# Varying a minibinder against a PTS EIIA type-2 domain-containing protein

The target is a PTS EIIA type-2 domain-containing protein from Actinomycetes.

Target sequence: MKLIDLYNPRMVRVGLPGQTKAEVFRSMATLFVETGKVTDLERFVEDLQTRERSISTGVGRGLAIPHGKSEAVSTATYAIATLRDPFLWDEDDEETTKLVVMLGVPANEPATTHLRLLSEFATALMDDEFRAELINAEDEADIRSALASKGE

Starting binder: SAARDLYFKALARVLAFLGKYPDDSHLDELQEVLDDGKDDLQDFVDENEDDDSEDSKDEKEMARKFMDQLEDYKQESKNQ

Every structure and binding effect described here is computed, not measured.

## D5W/Y73S

In the starting binder, our first reference, D5 forms a salt bridge with target R61. Binder Y73 hydrogen-bonds to target H67 and rests against H114, L115 and L118. The predicted consequence of D5W/Y73S for complex formation is a loss. The variant cannot be placed reliably on the target. Losing either the charge pair or the aromatic ring could be responsible.

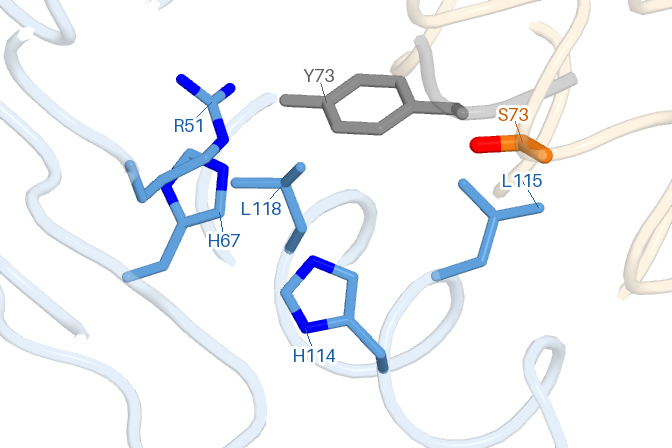
Y73S, with the old side chain gray, the new one orange, and target R51, H67, H114, L115 and L118 blue. In every panel, a dashed line is a polar contact in that particular model; only those that persist from model to model count as bonds in the text.

## D24S/D58E

Binder loop residue D24 hydrogen-bonds to target T112, while D58, on helix 3, lies near the target's similarly charged E94. What follows from D24S/D58E is no net effect on predicted binding. S24 only grazes target P110 and T112, suggesting the hydrogen bond is dispensable, and E58 preserves the charge mismatch.

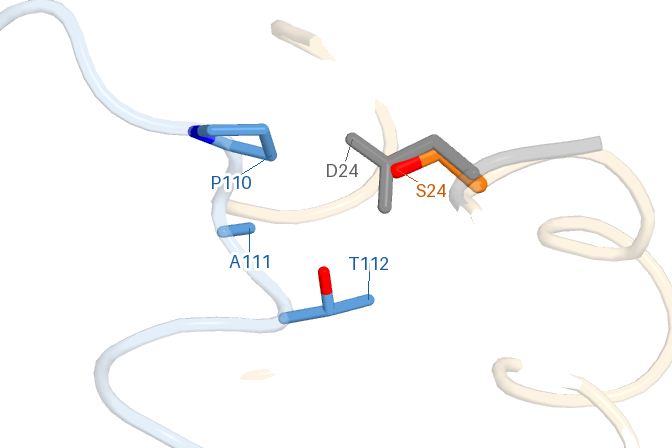
D24S beside target P110, A111 and T112.

## R4Q/K65Y

On binder helix 1, R4 hydrogen-bonds to the target's V59 backbone and lies against G60 and the likewise positive R61. On helix 3, K65 pairs with target D90. Upon R4Q/K65Y, the complex is predicted to form about as readily. Q4 makes little contact, while Y65 meets target I55 and S56 and hydrogen-bonds to the S56 and G58 backbones. Gains and losses may cancel.

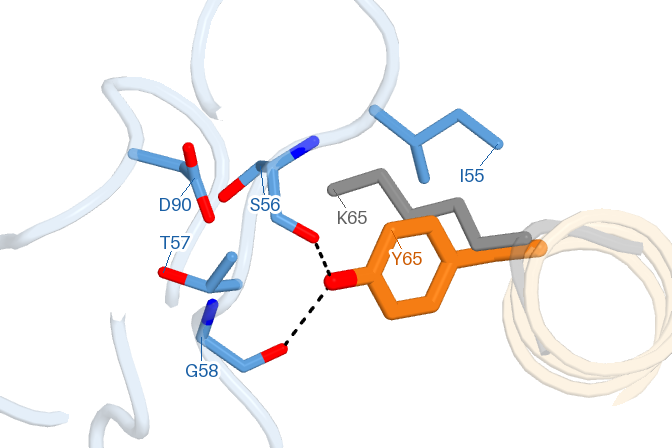
K65Y with target I55, S56, G58 and D90.

## D5Q/V14S

This variant alters binder D5, the partner of target R61, and V14, which leans on target L115 from helix 1. The computed result is a loss in complex formation. No dependable bound structure emerges to explain it. Both variants lacking D5 fare worse, hinting that its salt bridge matters, but each carries another mutation.

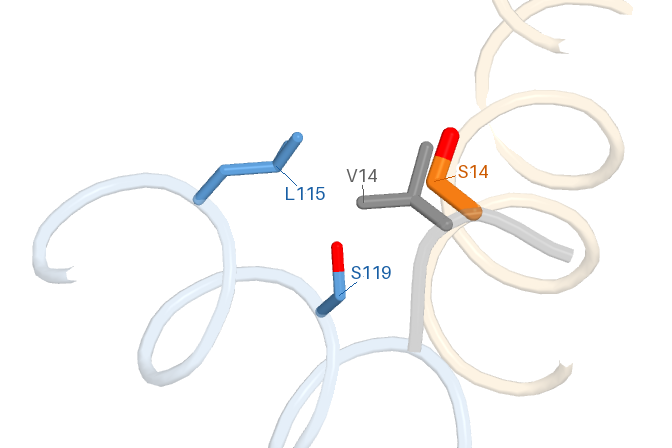
V14S near target L115 and S119.

## D72L/E76D

On binder helix 3, D72 forms a salt bridge with target R51, and E76 hydrogen-bonds to target H114. With D72L/E76D, predicted binding is enhanced, and this variant becomes the reference. L72 nestles against target R51 and I55, D76 makes little contact, and binder Y73 gains a hydrogen bond to R51. Leucine may suit the nonpolar surface of isoleucine and the arginine stem, though this pair does not separate the mutations.

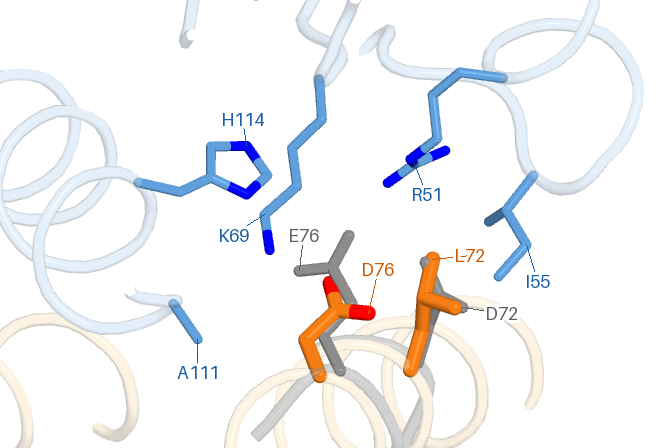
D72L/E76D among target R51, I55, A111 and H114.

## L15K

Binder L15, on helix 1, lies against S119, E120 and T123 of a target helix. Upon L15K, the complex is predicted to form far more readily, and the mutation is carried forward. K15 keeps those contacts and adds a salt bridge to E120. Among other shifts, binder Y21 gains a backbone hydrogen bond to target R116, and Y73 loses its bond to target R51. Lysine probably suits this polar patch because its carbon chain preserves packing while its tip meets the acid.

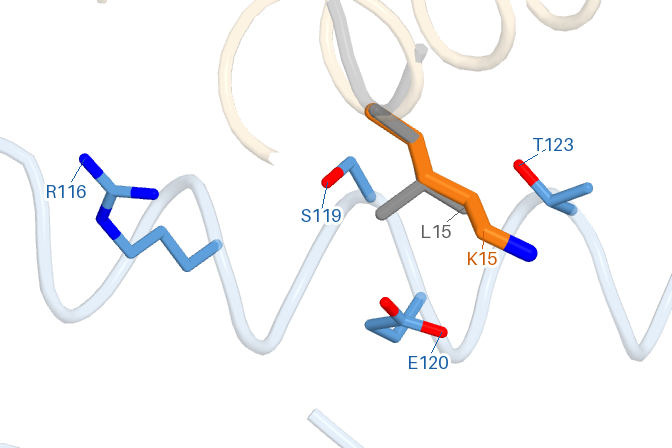
L15K facing target R116, S119, E120 and T123.

## E61K

Binder E61, on helix 3, sits near another acid, target D92. Reversing its charge makes no appreciable difference to modelled complex formation. K61 does form a salt bridge with D92, but such pairs can cost as much in lost hydration as they return.

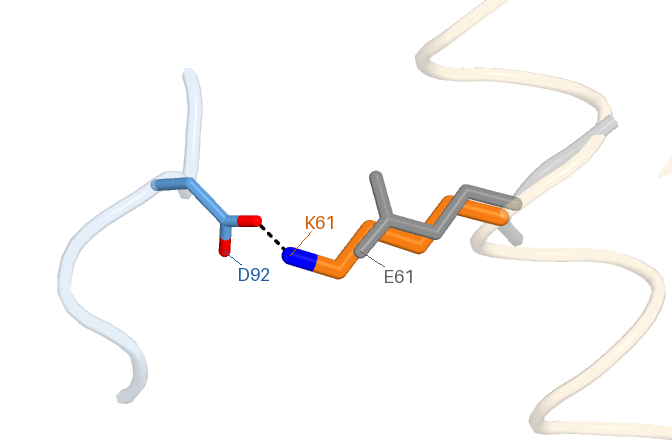
E61K beside target D92.

## L18P

L18, on binder helix 1, packs against target T112, L115 and R116 and makes a backbone hydrogen bond to R116. What follows from L18P is severe impairment of predicted binding. No reliable bound arrangement is found. Proline lacks an amide hydrogen, so it probably distorts the helix as well as removing leucine's packing.

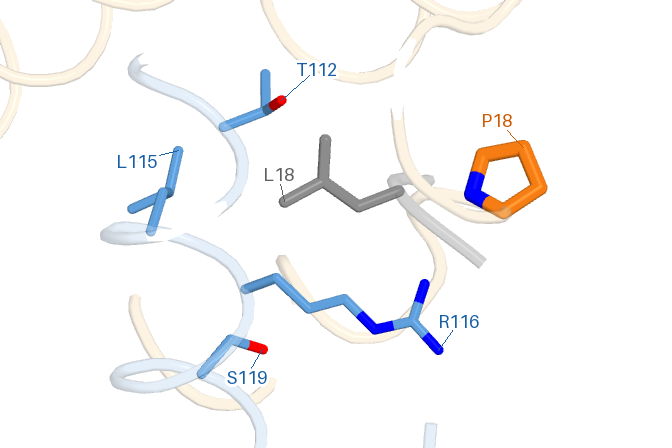
L18P with target T112, L115, R116 and S119.

## K15Q/L18Y

Binder K15 pairs with target E120, and L18 covers target T112, L115 and R116. Upon K15Q/L18Y, the complex is expected to form less readily. Q15 offers E120 a hydrogen bond in place of the salt bridge, and Y18 misses T112. Target R116 loses binder Y21 but gains a salt bridge with D24. Either the missing charge or the bulkier ring could explain the decline.

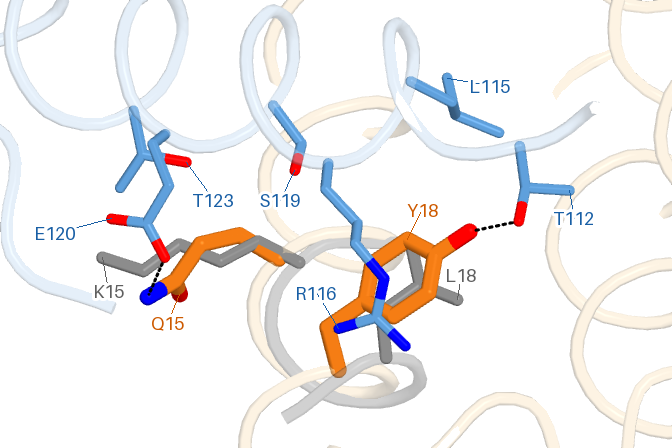
K15Q/L18Y along target T112, L115, R116 and E120.

## E61D/D76E

Binder E61 neighbours target D92, while D76 only brushes target K69, A111 and H114. Exchanging these acids makes no real difference to predicted complex formation. D61 has no lasting contact, and E76 recovers the hydrogen bond to H114, which apparently adds little.

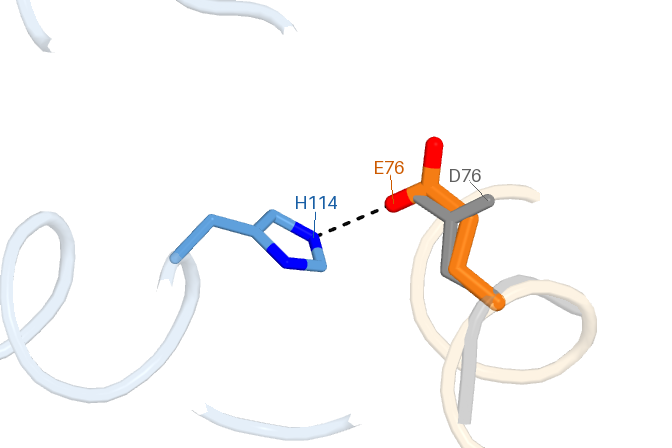
D76E beside target H114.

## R4V/L18D

Binder R4 bonds to the target's V59 backbone, and L18 rests on target T112, L115 and R116. With R4V/L18D, modelled binding is impaired. V4 touches only target R61. D18 forms a salt bridge with R116 but leaves T112 and L115, and binder Y21 loses its backbone bond. The new charge pair seemingly cannot repay the combined losses.

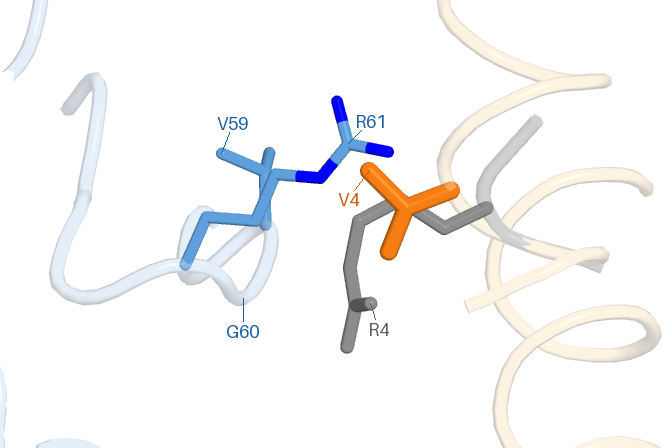
R4V with target V59, G60 and R61.

## V14I

In the reference, binder V14 lies against target S119. Upon V14I, the complex is predicted to form about as readily. I14 scarcely reaches S119, so the extra carbon appears to find nothing useful to fill.

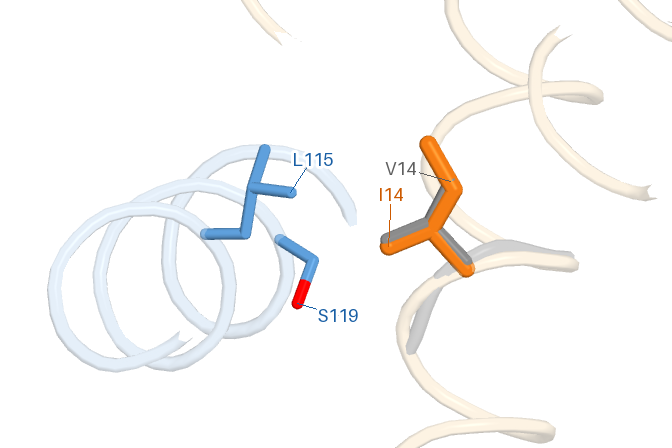
V14I near target L115 and S119.

## D24P/S77M

Binder D24 touches target P110 and hydrogen-bonds to T112 and the A111 backbone, while S77, on binder helix 3, skims A111. The computed consequence of D24P/S77M for complex formation is essentially none. P24 loses steady contact and M77 settles against A111. These changes may offset each other, or both may be minor.

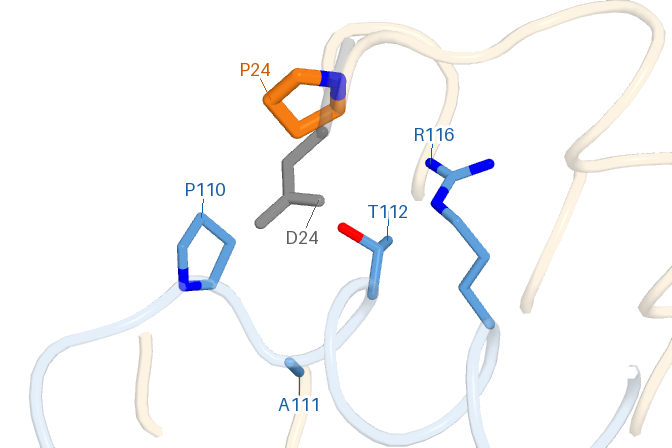
D24P with target P110, A111, T112 and R116.

## R4S/E61K

Both binder residues face like charges: R4 near target R61, and E61 near target D92. What follows from R4S/E61K is enhanced predicted binding, making this the new reference. S4 keeps the hydrogen bond to the target's V59 backbone, and K61 pairs with D92. Binder Y7, F8 and D24 gain contacts with target V59, R61 and R116, respectively.

E61K alone was neutral, so R4S appears to contribute, alone or in combination. Serine may relieve repulsion while retaining a bond that glutamine and valine both lost.

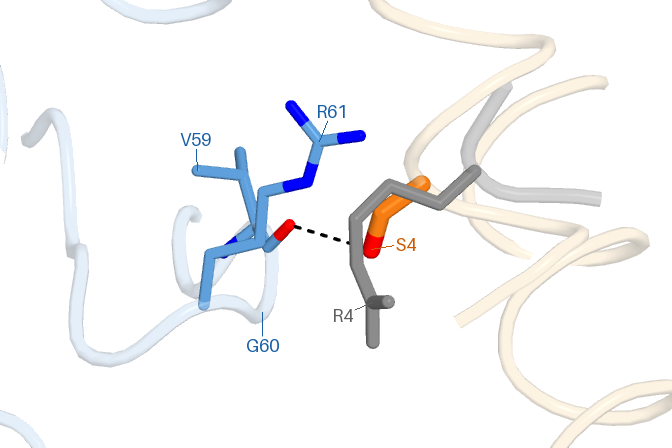
R4S with target V59, G60 and R61.

## G19D/D76E

Binder G19, on helix 1, lightly touches target R116, as D76 does target A111. Upon G19D/D76E, the modelled complex forms about as readily. E76 again bonds to target H114, while D19 approaches the negative target E120. The effects could be opposed or simply small.

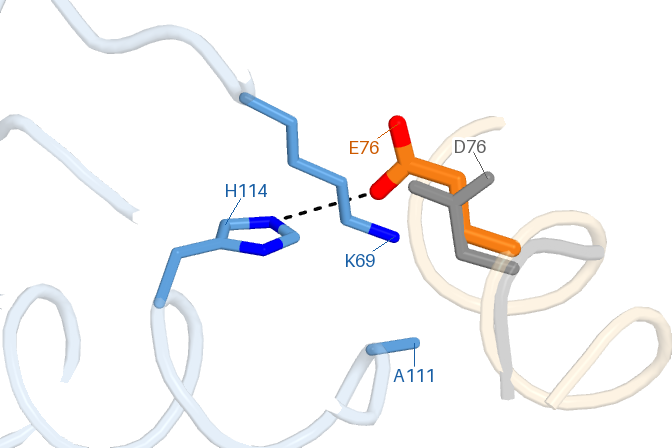
D76E among target K69, A111 and H114.

## L18P/E59R

Binder L18 covers target T112, L115 and R116, and E59, on helix 3, lies near the target's acidic E94. The predicted consequence of L18P/E59R for complex formation is a loss. R59 forms a salt bridge with E94, but P18 retains only a faint contact with R116, and binder Y21 loses its backbone bond. Given its earlier effect alone, proline is the likely cause.

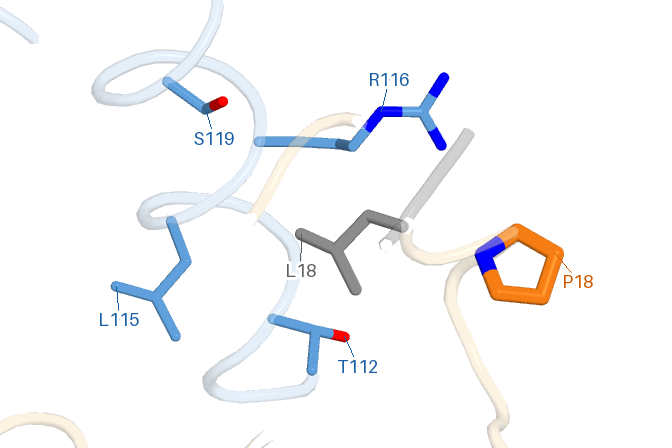
L18P beside target T112, L115, R116 and S119.

## L30N

L30, on binder helix 2, has only marginal contact with target T112 and L115. With L30N, predicted binding is impaired. N30 still grazes L115, and binder L18 loses T112 amid other shifts. The direct contacts explain little; leucine may instead support the binder's own helix packing.

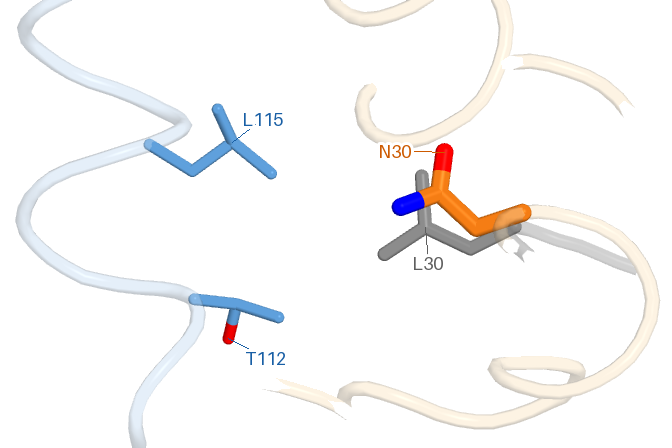
L30N near target T112 and L115.

## G19D

Binder G19, just within reach of target R116, now changes alone. Upon G19D, the complex is expected to form about as readily. D19 sits near target E120, and binder P22 gains a backbone hydrogen bond to R116. The like charge seems tolerated, implying that D76E also did little when paired with it.

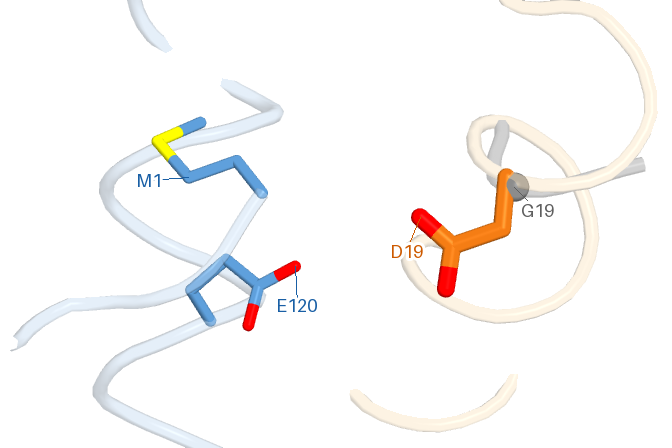
G19D with target M1 and E120.

## R4S/L15K/E61K/D72L/E76D

The best design overall carries these five mutations. It is predicted to bind far better than the start, with a confidently modelled interface.

Final binder: SAASDLYFKALARVKAFLGKYPDDSHLDELQEVLDDGKDDLQDFVDENEDDDSEDSKDEKKMARKFMDQLELYKQDSKNQ

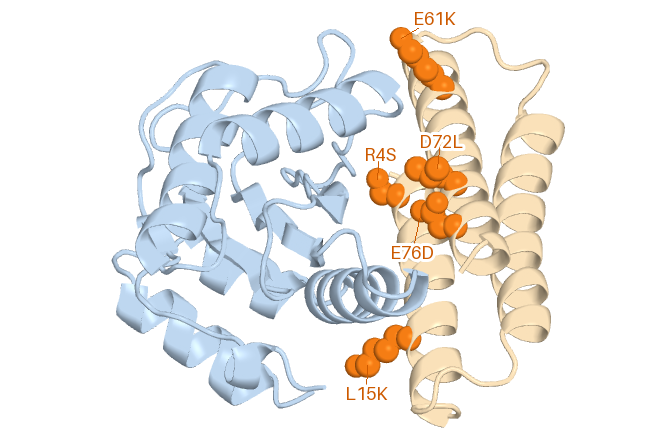
The final complex, with the target pale blue, the binder pale orange and side chains that differ from the start as orange spheres.

## What this target wants from a binder

On binder helix 1, the predictions favor lysine at 15 to meet target E120, the clearest single gain, and leucine at 18 against target T112, L115 and R116. They also favor a small hydrogen-bonding residue at 4, at least alongside K61, and probably an acid at 5 for target R61. Binder Y7, F8 and L11 together cover target V59, L118, A122 and M126, though none was varied.

On helix 3, the predictions favor leucine at 72 against target R51 and I55, an inference from position 76 accepting either acid. The aromatic Y73 seems worth keeping against target H67, L115 and L118, although it was never changed alone.

The predictions argue against proline at binder position 18 and asparagine at 30, and less certainly against tyrosine or aspartate at 18 and serine at 14. Positions 19 and 24 appear tolerant. An added salt bridge does not by itself ensure better predicted binding: the most useful one here also preserves the packing already in place.